# Mutating a minibinder against an Oscillospiraceae PH domain-containing protein

Our target is a PH domain-containing protein from Oscillospiraceae.

Target sequence: MKFYPLASELANEVLFAGYKEGREIGKARLGAKCLYFRDKLKVYYIPYEDMTRVFRRVLLIPAKMCCGKGDFEVENIVICTAEGEKAQIQLPGERAGKIMLEELARLAPHAEVGKPKDPAQEA

Starting minibinder: DEEFSEEEYEKFSRGPRFYLPPKATKKDVRNFLKEFLKIPDSEVRKIRFEVRKWKRKKGEPEESIEVRILKMTRKTGNRFFRRVYELLNQ

Folding the sequences together gives this model.
Amino acid sequence: MKFYPLASELANEVLFAGYKEGREIGKARLGAKCLYFRDKLKVYYIPYEDMTRVFRRVLLIPAKMCCGKGDFEVENIVICTAEGEKAQIQLPGERAGKIMLEELARLAPHAEVGKPKDPAQEA
Amino acid sequence: DEEFSEEEYEKFSRGPRFYLPPKATKKDVRNFLKEFLKIPDSEVRKIRFEVRKWKRKKGEPEESIEVRILKMTRKTGNRFFRRVYELLNQ
Repeated sequence: MKFYPLASELANEVLFAGYKEGREIGKARLGAKCLYFRDKLKVYYIPYEDMTRVFRRVLLIPAKMCCGKGDFEVENIVICTAEGEKAQIQLPGERAGKIMLEELARLAPHAEVGKPKDPAQEA
Repeated sequence: DEEFSEEEYEKFSRGPRFYLPPKATKKDVRNFLKEFLKIPDSEVRKIRFEVRKWKRKKGEPEESIEVRILKMTRKTGNRFFRRVYELLNQ
């Protein structure tokens, strides 16, 4: 299994250990030193120490069927680093999003958590 | 590749939500789910959901009904999230 860094690199032994013991929430996995997530056929990771902001993002995604139009509510966790937004990770629902945010608040204590302090400054 | 265990799925019991036109019936909900998930009627009938009227406040664009899925089998749930993932990443 190969791990793809989105920020700082970690040693393979740390990555394998954290992946094996990590808590899985949807496509994400909370490791000891980083958050992992699967996107297509690759497993990416972002060390908690590189996270500058984490927050929930709920999207409405249209689906057009022969029987009609519908809009799906999709929960995501968004991870930012010094370079800006690095990942938007789909989660199975609102409760999973809240749990993920609580866990990241503990694991990445220097990251800003949740909605921005000044909504006019957040994008 | 299963995304969630059955136990984890039940713990996230505030299941997925989606919105249909305001006159949609429960039959319309099942037909929409059947087409979206590409599953037979017998599997659609195993999905538990509730429907309530939904009114958007922002700009008053349009009314809809909110469908909240309460329970799906593990197999159907995994297919649901995979299909939604495909929409999000198109």

Every structure and every change in binding we discuss comes from computation, not from measurement.

## Step 1: F80Y and Y85T

We begin with F80Y and Y85T, which are predicted to diminish binding sharply. In the template, our best design so far, Phe80 rests against the target's Phe72, while Tyr85 lies against target Lys27 and Gln90 and hydrogen-bonds to Asp39. Threonine probably cannot reach that far, but the variant has no reliable placement to examine.

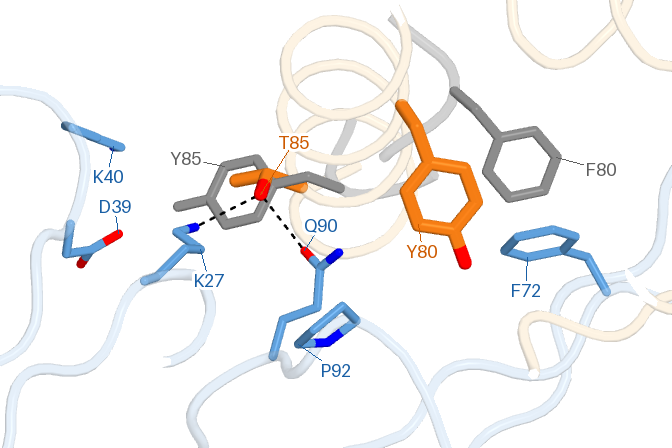
Y85T and F80Y near target Lys27, Asp39, Phe72 and Gln90, with old side chains gray, new ones orange and target residues blue. The close-ups each come from a single predicted structure, whose polar contacts are dashed; the text counts only contacts that most of the models share.

## Step 2: E50R and V84L

E50R with V84L gives a large predicted gain. Binder position 50, in the second strand, has no lasting target contact either way. Leu84, in the fourth helix, meets target Phe72 and Val74 as valine did, and its extra length may fill that hydrophobic patch better. We cannot divide the credit, and both mutations enter the template.

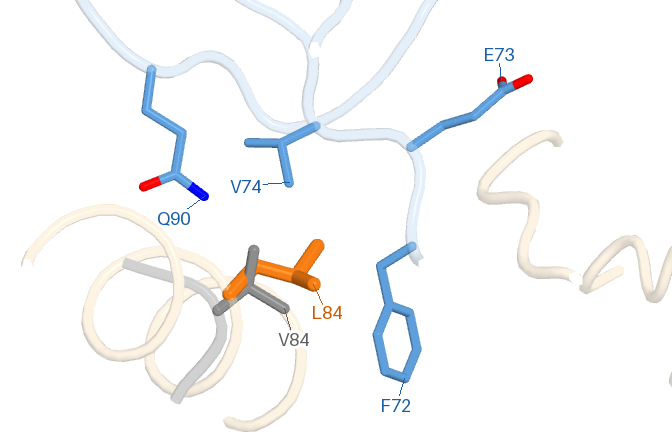
V84L beside target Phe72 and Val74.

## Step 3: K11Y and S13M

Next come K11Y and S13M in the first helix, predicted to be strongly deleterious. The binder's Lys11 sits near the like-charged target Arg23, and its Ser13 has no consistent partner. The variant cannot be placed with confidence, and the old contacts do not explain why.

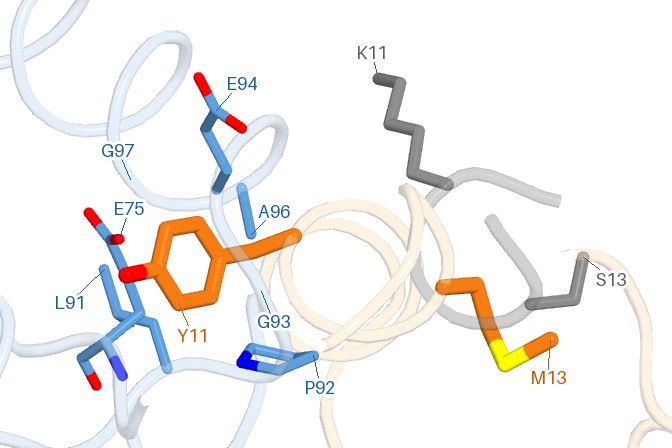
K11Y and S13M laid onto the template's pose, with target Pro92, Glu94 and Ala96.

## Step 4: Y19R and E35K

For Y19R and E35K, the prediction is a large loss. Arg19 keeps the binder's backbone pairing with target Asp71 and adds a salt bridge to it, but gives up tyrosine's contacts with Leu60 and Glu73. In the binder's second helix, Glu35 hydrogen-bonds to the backbone of target Cys66 and Cys67, whereas Lys35 finds no steady partner. The new salt bridge apparently cannot compensate.

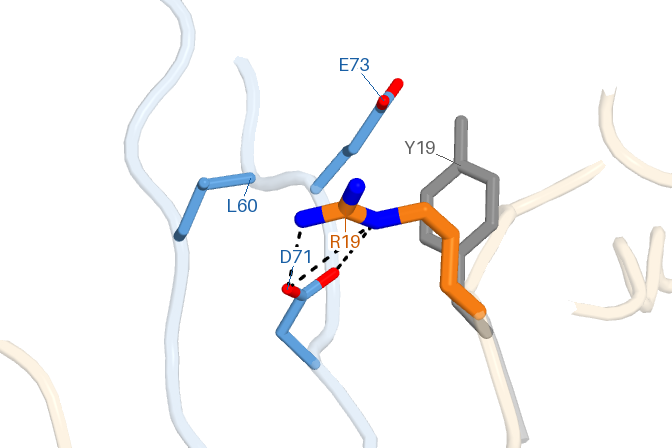
Y19R beside target Leu60, Asp71 and Glu73.

## Step 5: L20Y and L88T

L20Y and L88T are predicted to diminish binding greatly. The smaller Thr88 still touches target Ile61 and adds Val74. In the binder's first strand, Leu20 only grazes the target, while Tyr20 reaches its Cys67. Meanwhile, binder Phe32 loses target Cys67, Lys69 and Gly70, so the added ring may be displacing that stretch.

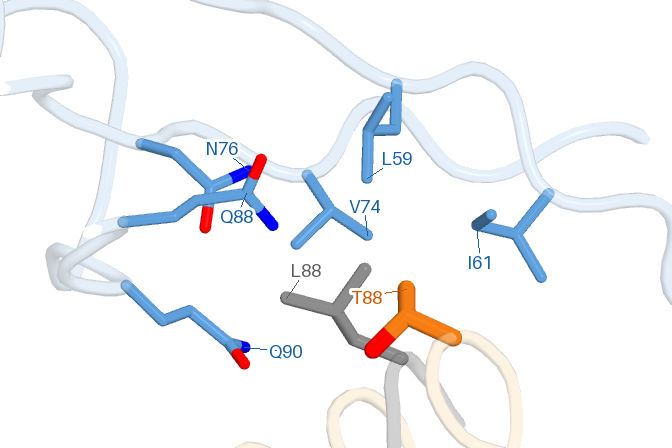
L88T near target Ile61 and Val74.

## Step 6: F18Y and F36M

A large predicted loss follows F18Y and F36M. Both original binder rings lie against target Phe72, and Phe36 also meets Met65. Adding a hydroxyl or trading a ring for a flexible chain could disturb this hydrophobic cluster, though the variant's position is too uncertain to tell.

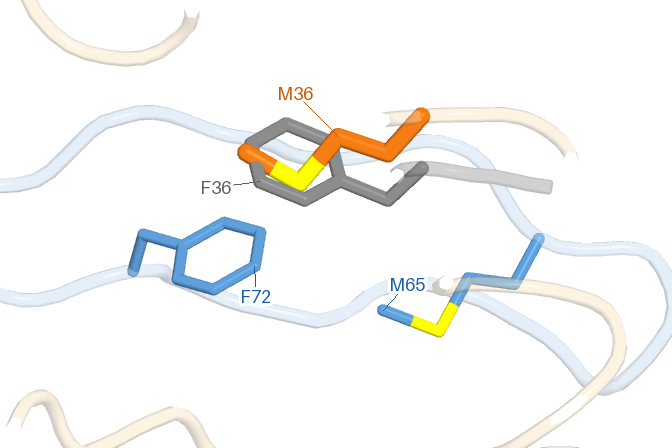
F36M beside target Met65 and Phe72.

## Step 7: E2R and R68M

E2R and R68M are predicted to be highly deleterious. The binder's Glu2, in its opening loop, only brushes target Gly26, and its Arg68, in the third strand, brushes Glu94. Methionine removes a positive charge near that acid, but such faint contacts hardly explain why no dependable complex emerges.

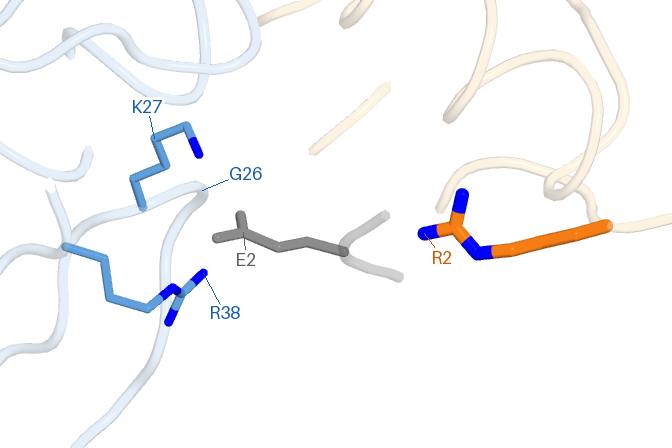
E2R laid onto the template's pose, near target Gly26, Lys27 and Arg38.

## Step 8: N31L and F81L

With N31L and F81L, we see a steep predicted loss. Binder Asn31 just skims target Cys67, but Phe81, in the fourth helix, spreads across target Lys27, Gln90, Leu91 and Pro92. Leucine may cover that surface less well, although the variant yields no trustworthy arrangement to check.

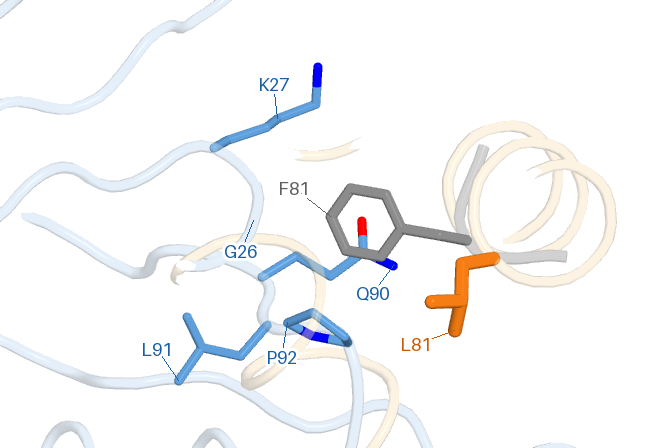
F81L laid onto the template's pose, beside target Lys27, Gln90, Leu91 and Pro92.

## Step 9: K11Y and L88R

K11Y paired with L88R is predicted to boost binding. Tyr11 has no steady contact, but removes a positive charge near target Arg23. At the end of the binder's fourth helix, Leu88 touches only target Ile61. Arg88 lays its long stem along Leu59, Ile61 and Val74, and hydrogen-bonds to Asn76 and the backbone of Gln88. A greasy stem with a polar tip seems to suit this site, though either mutation may contribute. Both join the template.

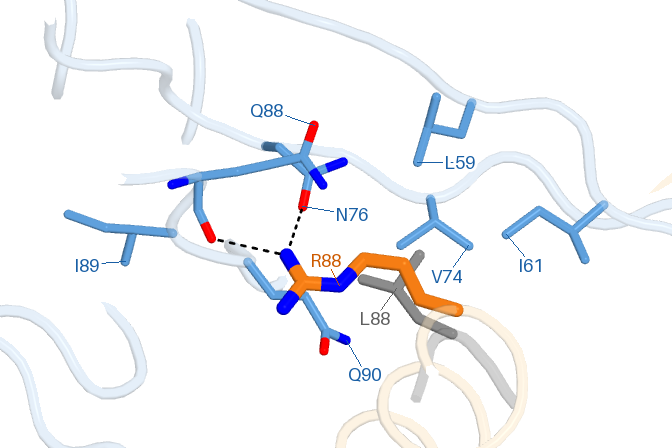
L88R among target Leu59, Ile61, Val74, Asn76 and Gln88.

## Step 10: N31L and L84M

Combining N31L with L84M is predicted to be very deleterious. Binder Leu84 sits against target Phe72 and Val74, where flexible methionine might fit less snugly. However, the variant has no credible placement, just as in step 8, so the shared N31L is also a suspect.

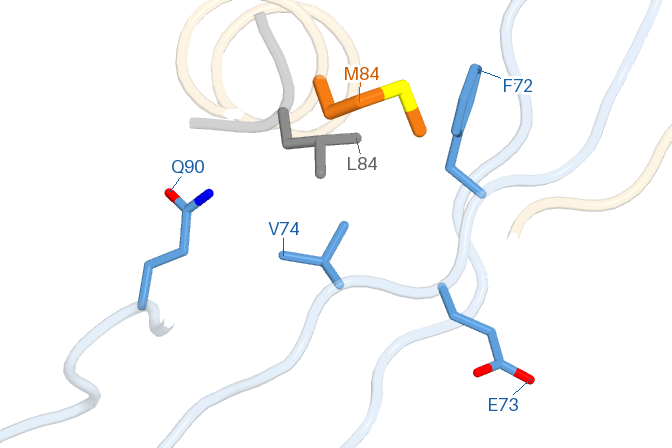
L84M laid onto the template's pose, near target Phe72 and Val74.

## Step 11: S13M and K71S

S13M and K71S bring a large predicted loss. Neither binder position holds a contact before or after, and the small changes elsewhere offer little explanation. S13M also appears in step 3, but never alone.

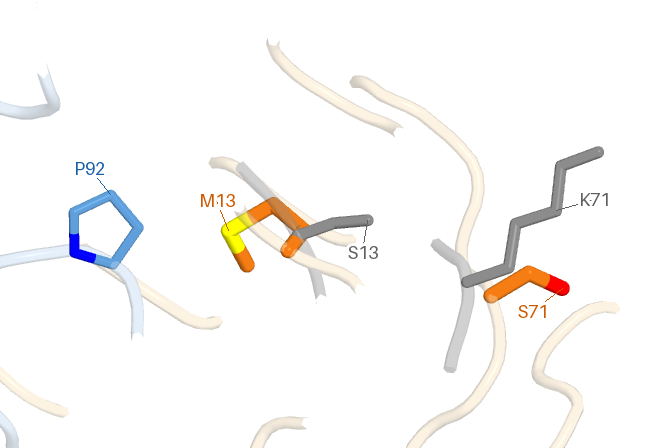
S13M and K71S, shown with target Pro92.

## Step 12: R14Y and R88Y

R14Y and R88Y are predicted to diminish binding substantially. In a binder loop, Tyr14 removes the like-charge pairing with target Arg95 but now only grazes it. Tyr88 keeps target Leu59, Ile61 and Val74 and hydrogen-bonds to Gln88, yet loses the bond to Asn76. Binder Phe81 also loses its backbone bond to target Gln90, so these polar links may matter.

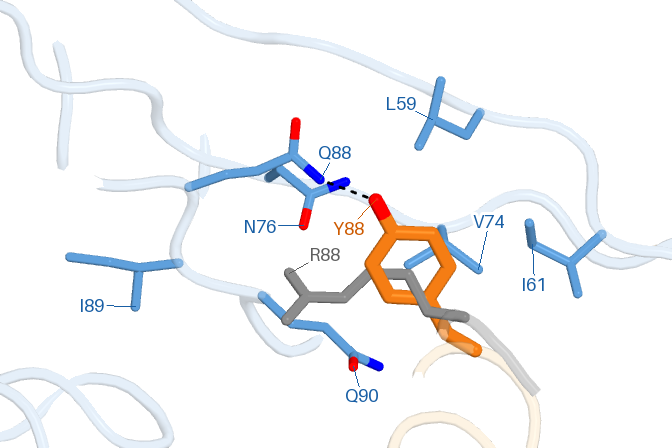
R88Y among target Leu59, Ile61, Val74, Asn76 and Gln88.

## Step 13: L20V and Y85R

The pair L20V and Y85R is predicted to be strongly deleterious. Binder Tyr85 hydrogen-bonds to target Asp39 and, through a backbone bond, to Gln90. Arg85 does neither and sits near the target's Lys27, which probably repels it. Val20 picks up target Met65, but the whole binder shifts, and its Phe32 loses target Cys67 through Lys69.

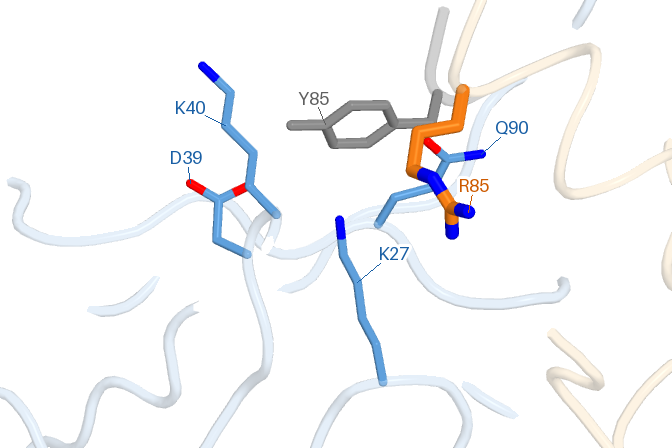
Y85R near target Lys27, Asp39 and Gln90.

## Step 14: P61E and G77A

P61E and G77A produce a predicted loss. These binder positions, in a loop and the fourth helix, make no persistent target contact in either design. The salt bridge from binder Arg68 to target Glu94 disappears, which suggests an indirect effect.

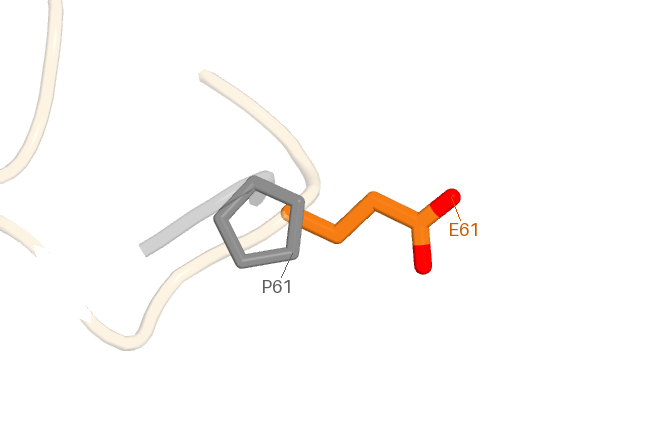
P61E, with the old binder laid onto the new pose and no target residue close enough to draw.

## Step 15: Y19R and R88L

Y19R together with R88L is predicted to diminish binding markedly. Binder Arg19 again trades target Leu60 and Glu73 for a salt bridge with Asp71. Leu88 retains target Leu59 and Ile61, but loses Val74 and cannot make arginine's hydrogen bonds. Binder Arg17 also loses its bridge to target Glu94, so several changes may add up.

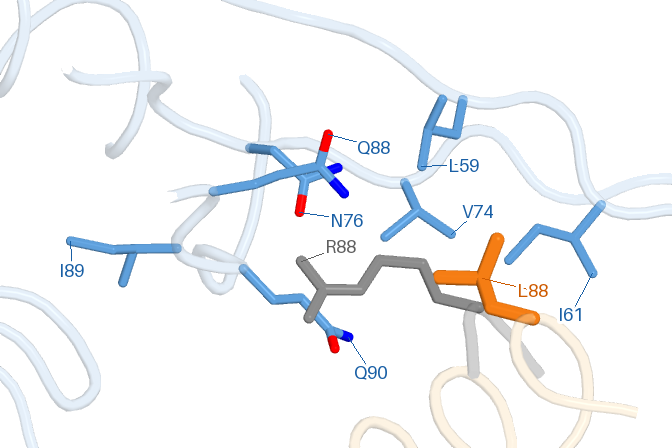
R88L near target Leu59, Ile61, Val74 and Asn76.

## Step 16: Y11K and E35Q

For Y11K and E35Q, the predicted loss is large. Binder Lys11 touches target Ile99 but puts a positive charge back near Arg23. Gln35 preserves glutamate's contacts with target Met65, Cys66 and Cys67, though a neutral amide may hold their backbone less firmly. The bridge from binder Arg17 to target Glu94 goes too.

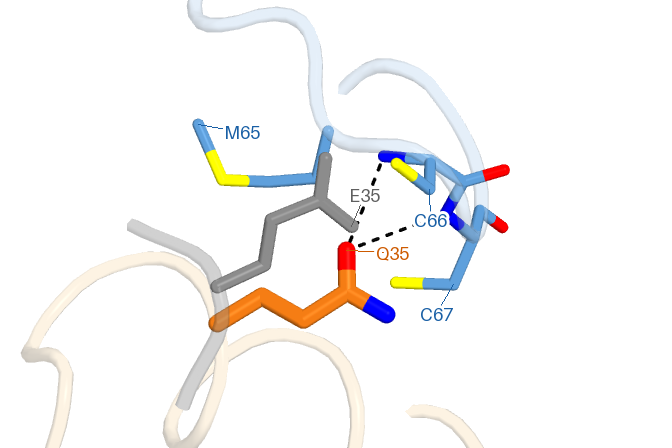
E35Q beside target Met65, Cys66 and Cys67.

## Step 17: G15S and P40S

G15S and P40S are predicted to be severely deleterious. Binder position 40, in a loop, stays out of steady contact. Gly15, in the first strand, skims target Glu94, whereas Ser15 skims Lys27 and Asp39 as the binder shifts. Salt bridges from binder Arg17 to target Glu73 and from binder Arg68 to target Glu94 vanish. Replacing glycine or proline may alter the backbone's preferred shape.

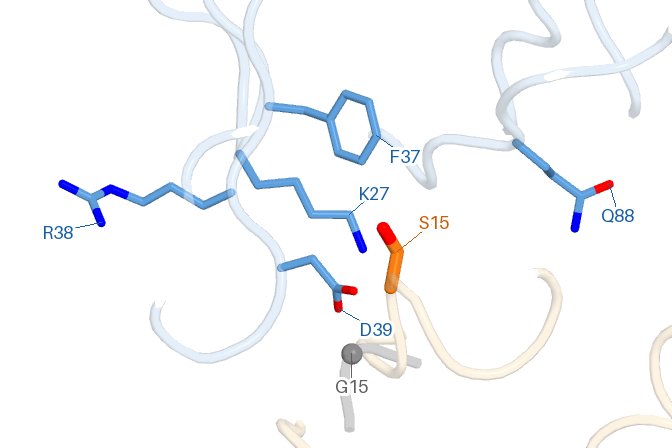
G15S near target Lys27 and Asp39, with the old binder laid onto the new pose.

## Step 18: R17D and Q90H

A major predicted loss accompanies R17D and Q90H. The binder's Arg17 pairs its backbone with target Glu73 and forms salt bridges to Glu73 and Glu94, while its terminal Gln90 merely brushes target Pro62. Aspartate would probably be repelled by those acids, although the variant's placement remains unresolved.

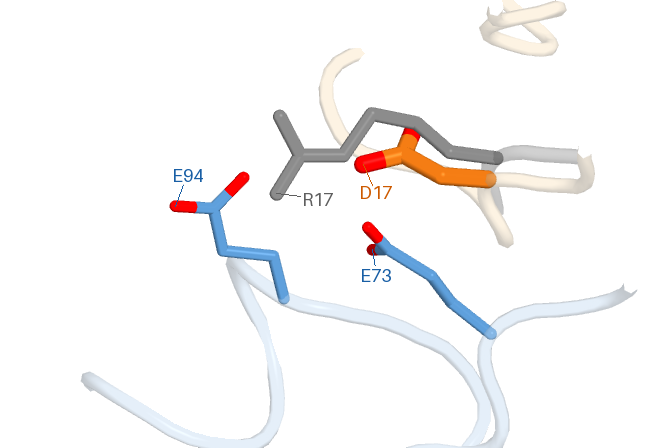
R17D laid onto the template's pose, beside target Glu73 and Glu94.

## Step 19: F32L and F36K

F32L and F36K, in the second helix, are predicted to diminish binding heavily. Binder Phe32 spans target Met65, Cys67 through Gly70, and Phe72, but leucine keeps only Met65 and Phe72. Lys36 hydrogen-bonds to the backbone of target Lys64 while giving up Ala63 and Met65. Binder Glu35 also loses target Cys66, suggesting that the broad rings help hold this region in place.

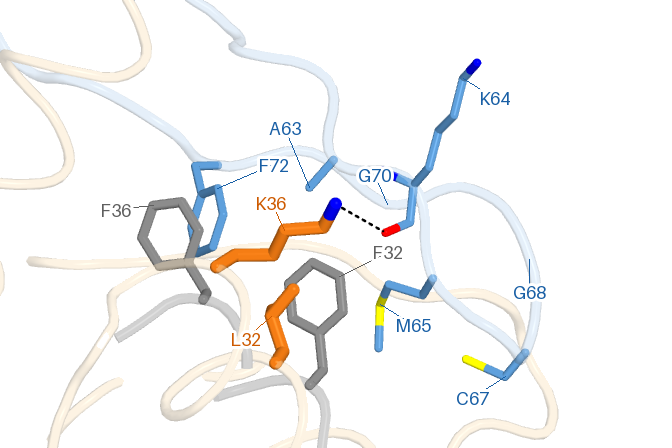
F32L and F36K near target Ala63, Lys64, Met65, Cys67 and Phe72.

## What this target wants from a binder

The best design comes from step 9 and carries K11Y, E50R, V84L and L88R. Its modelled interface is confident, with a large predicted gain over the start.

Best design: DEEFSEEEYEYFSRGPRFYLPPKATKKDVRNFLKEFLKIPDSEVRKIRFRVRKWKRKKGEPEESIEVRILKMTRKTGNRFFRRLYELRNQ

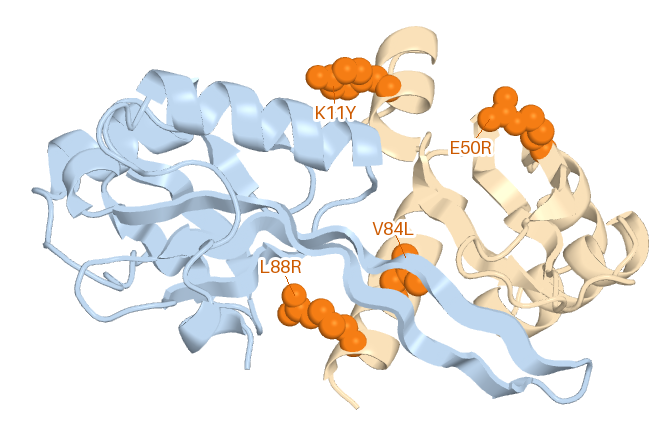
The whole complex, with the target pale blue, the binder pale orange and side chains that differ from the start as orange spheres.

Because the mutations come in pairs, lessons about single positions remain inferences. The predictions favor a hydrophobic cluster around target Phe72, built from binder Phe18, Phe32, Phe36, Phe80, Leu84 and Leu87, with binder Phe12 and Phe81 covering target Pro92.

They also favor pairing the binder's first strand with target Asp71 and Glu73, keeping tyrosine at 19 and a positive side chain at 17 toward target Glu73 and Glu94. Binder Glu35 suits the backbone of target Cys66 and Cys67, and binder Tyr85 reaches target Asp39. At binder position 88, arginine offers both a nonpolar stem for target Leu59, Ile61 and Val74 and a polar tip for Asn76.

The predictions argue against shrinking the binder's interface rings, making its position 17 acidic, or adding positive charge near target Arg23 and Lys27. Even away from the interface, they favor caution about replacing glycine or proline.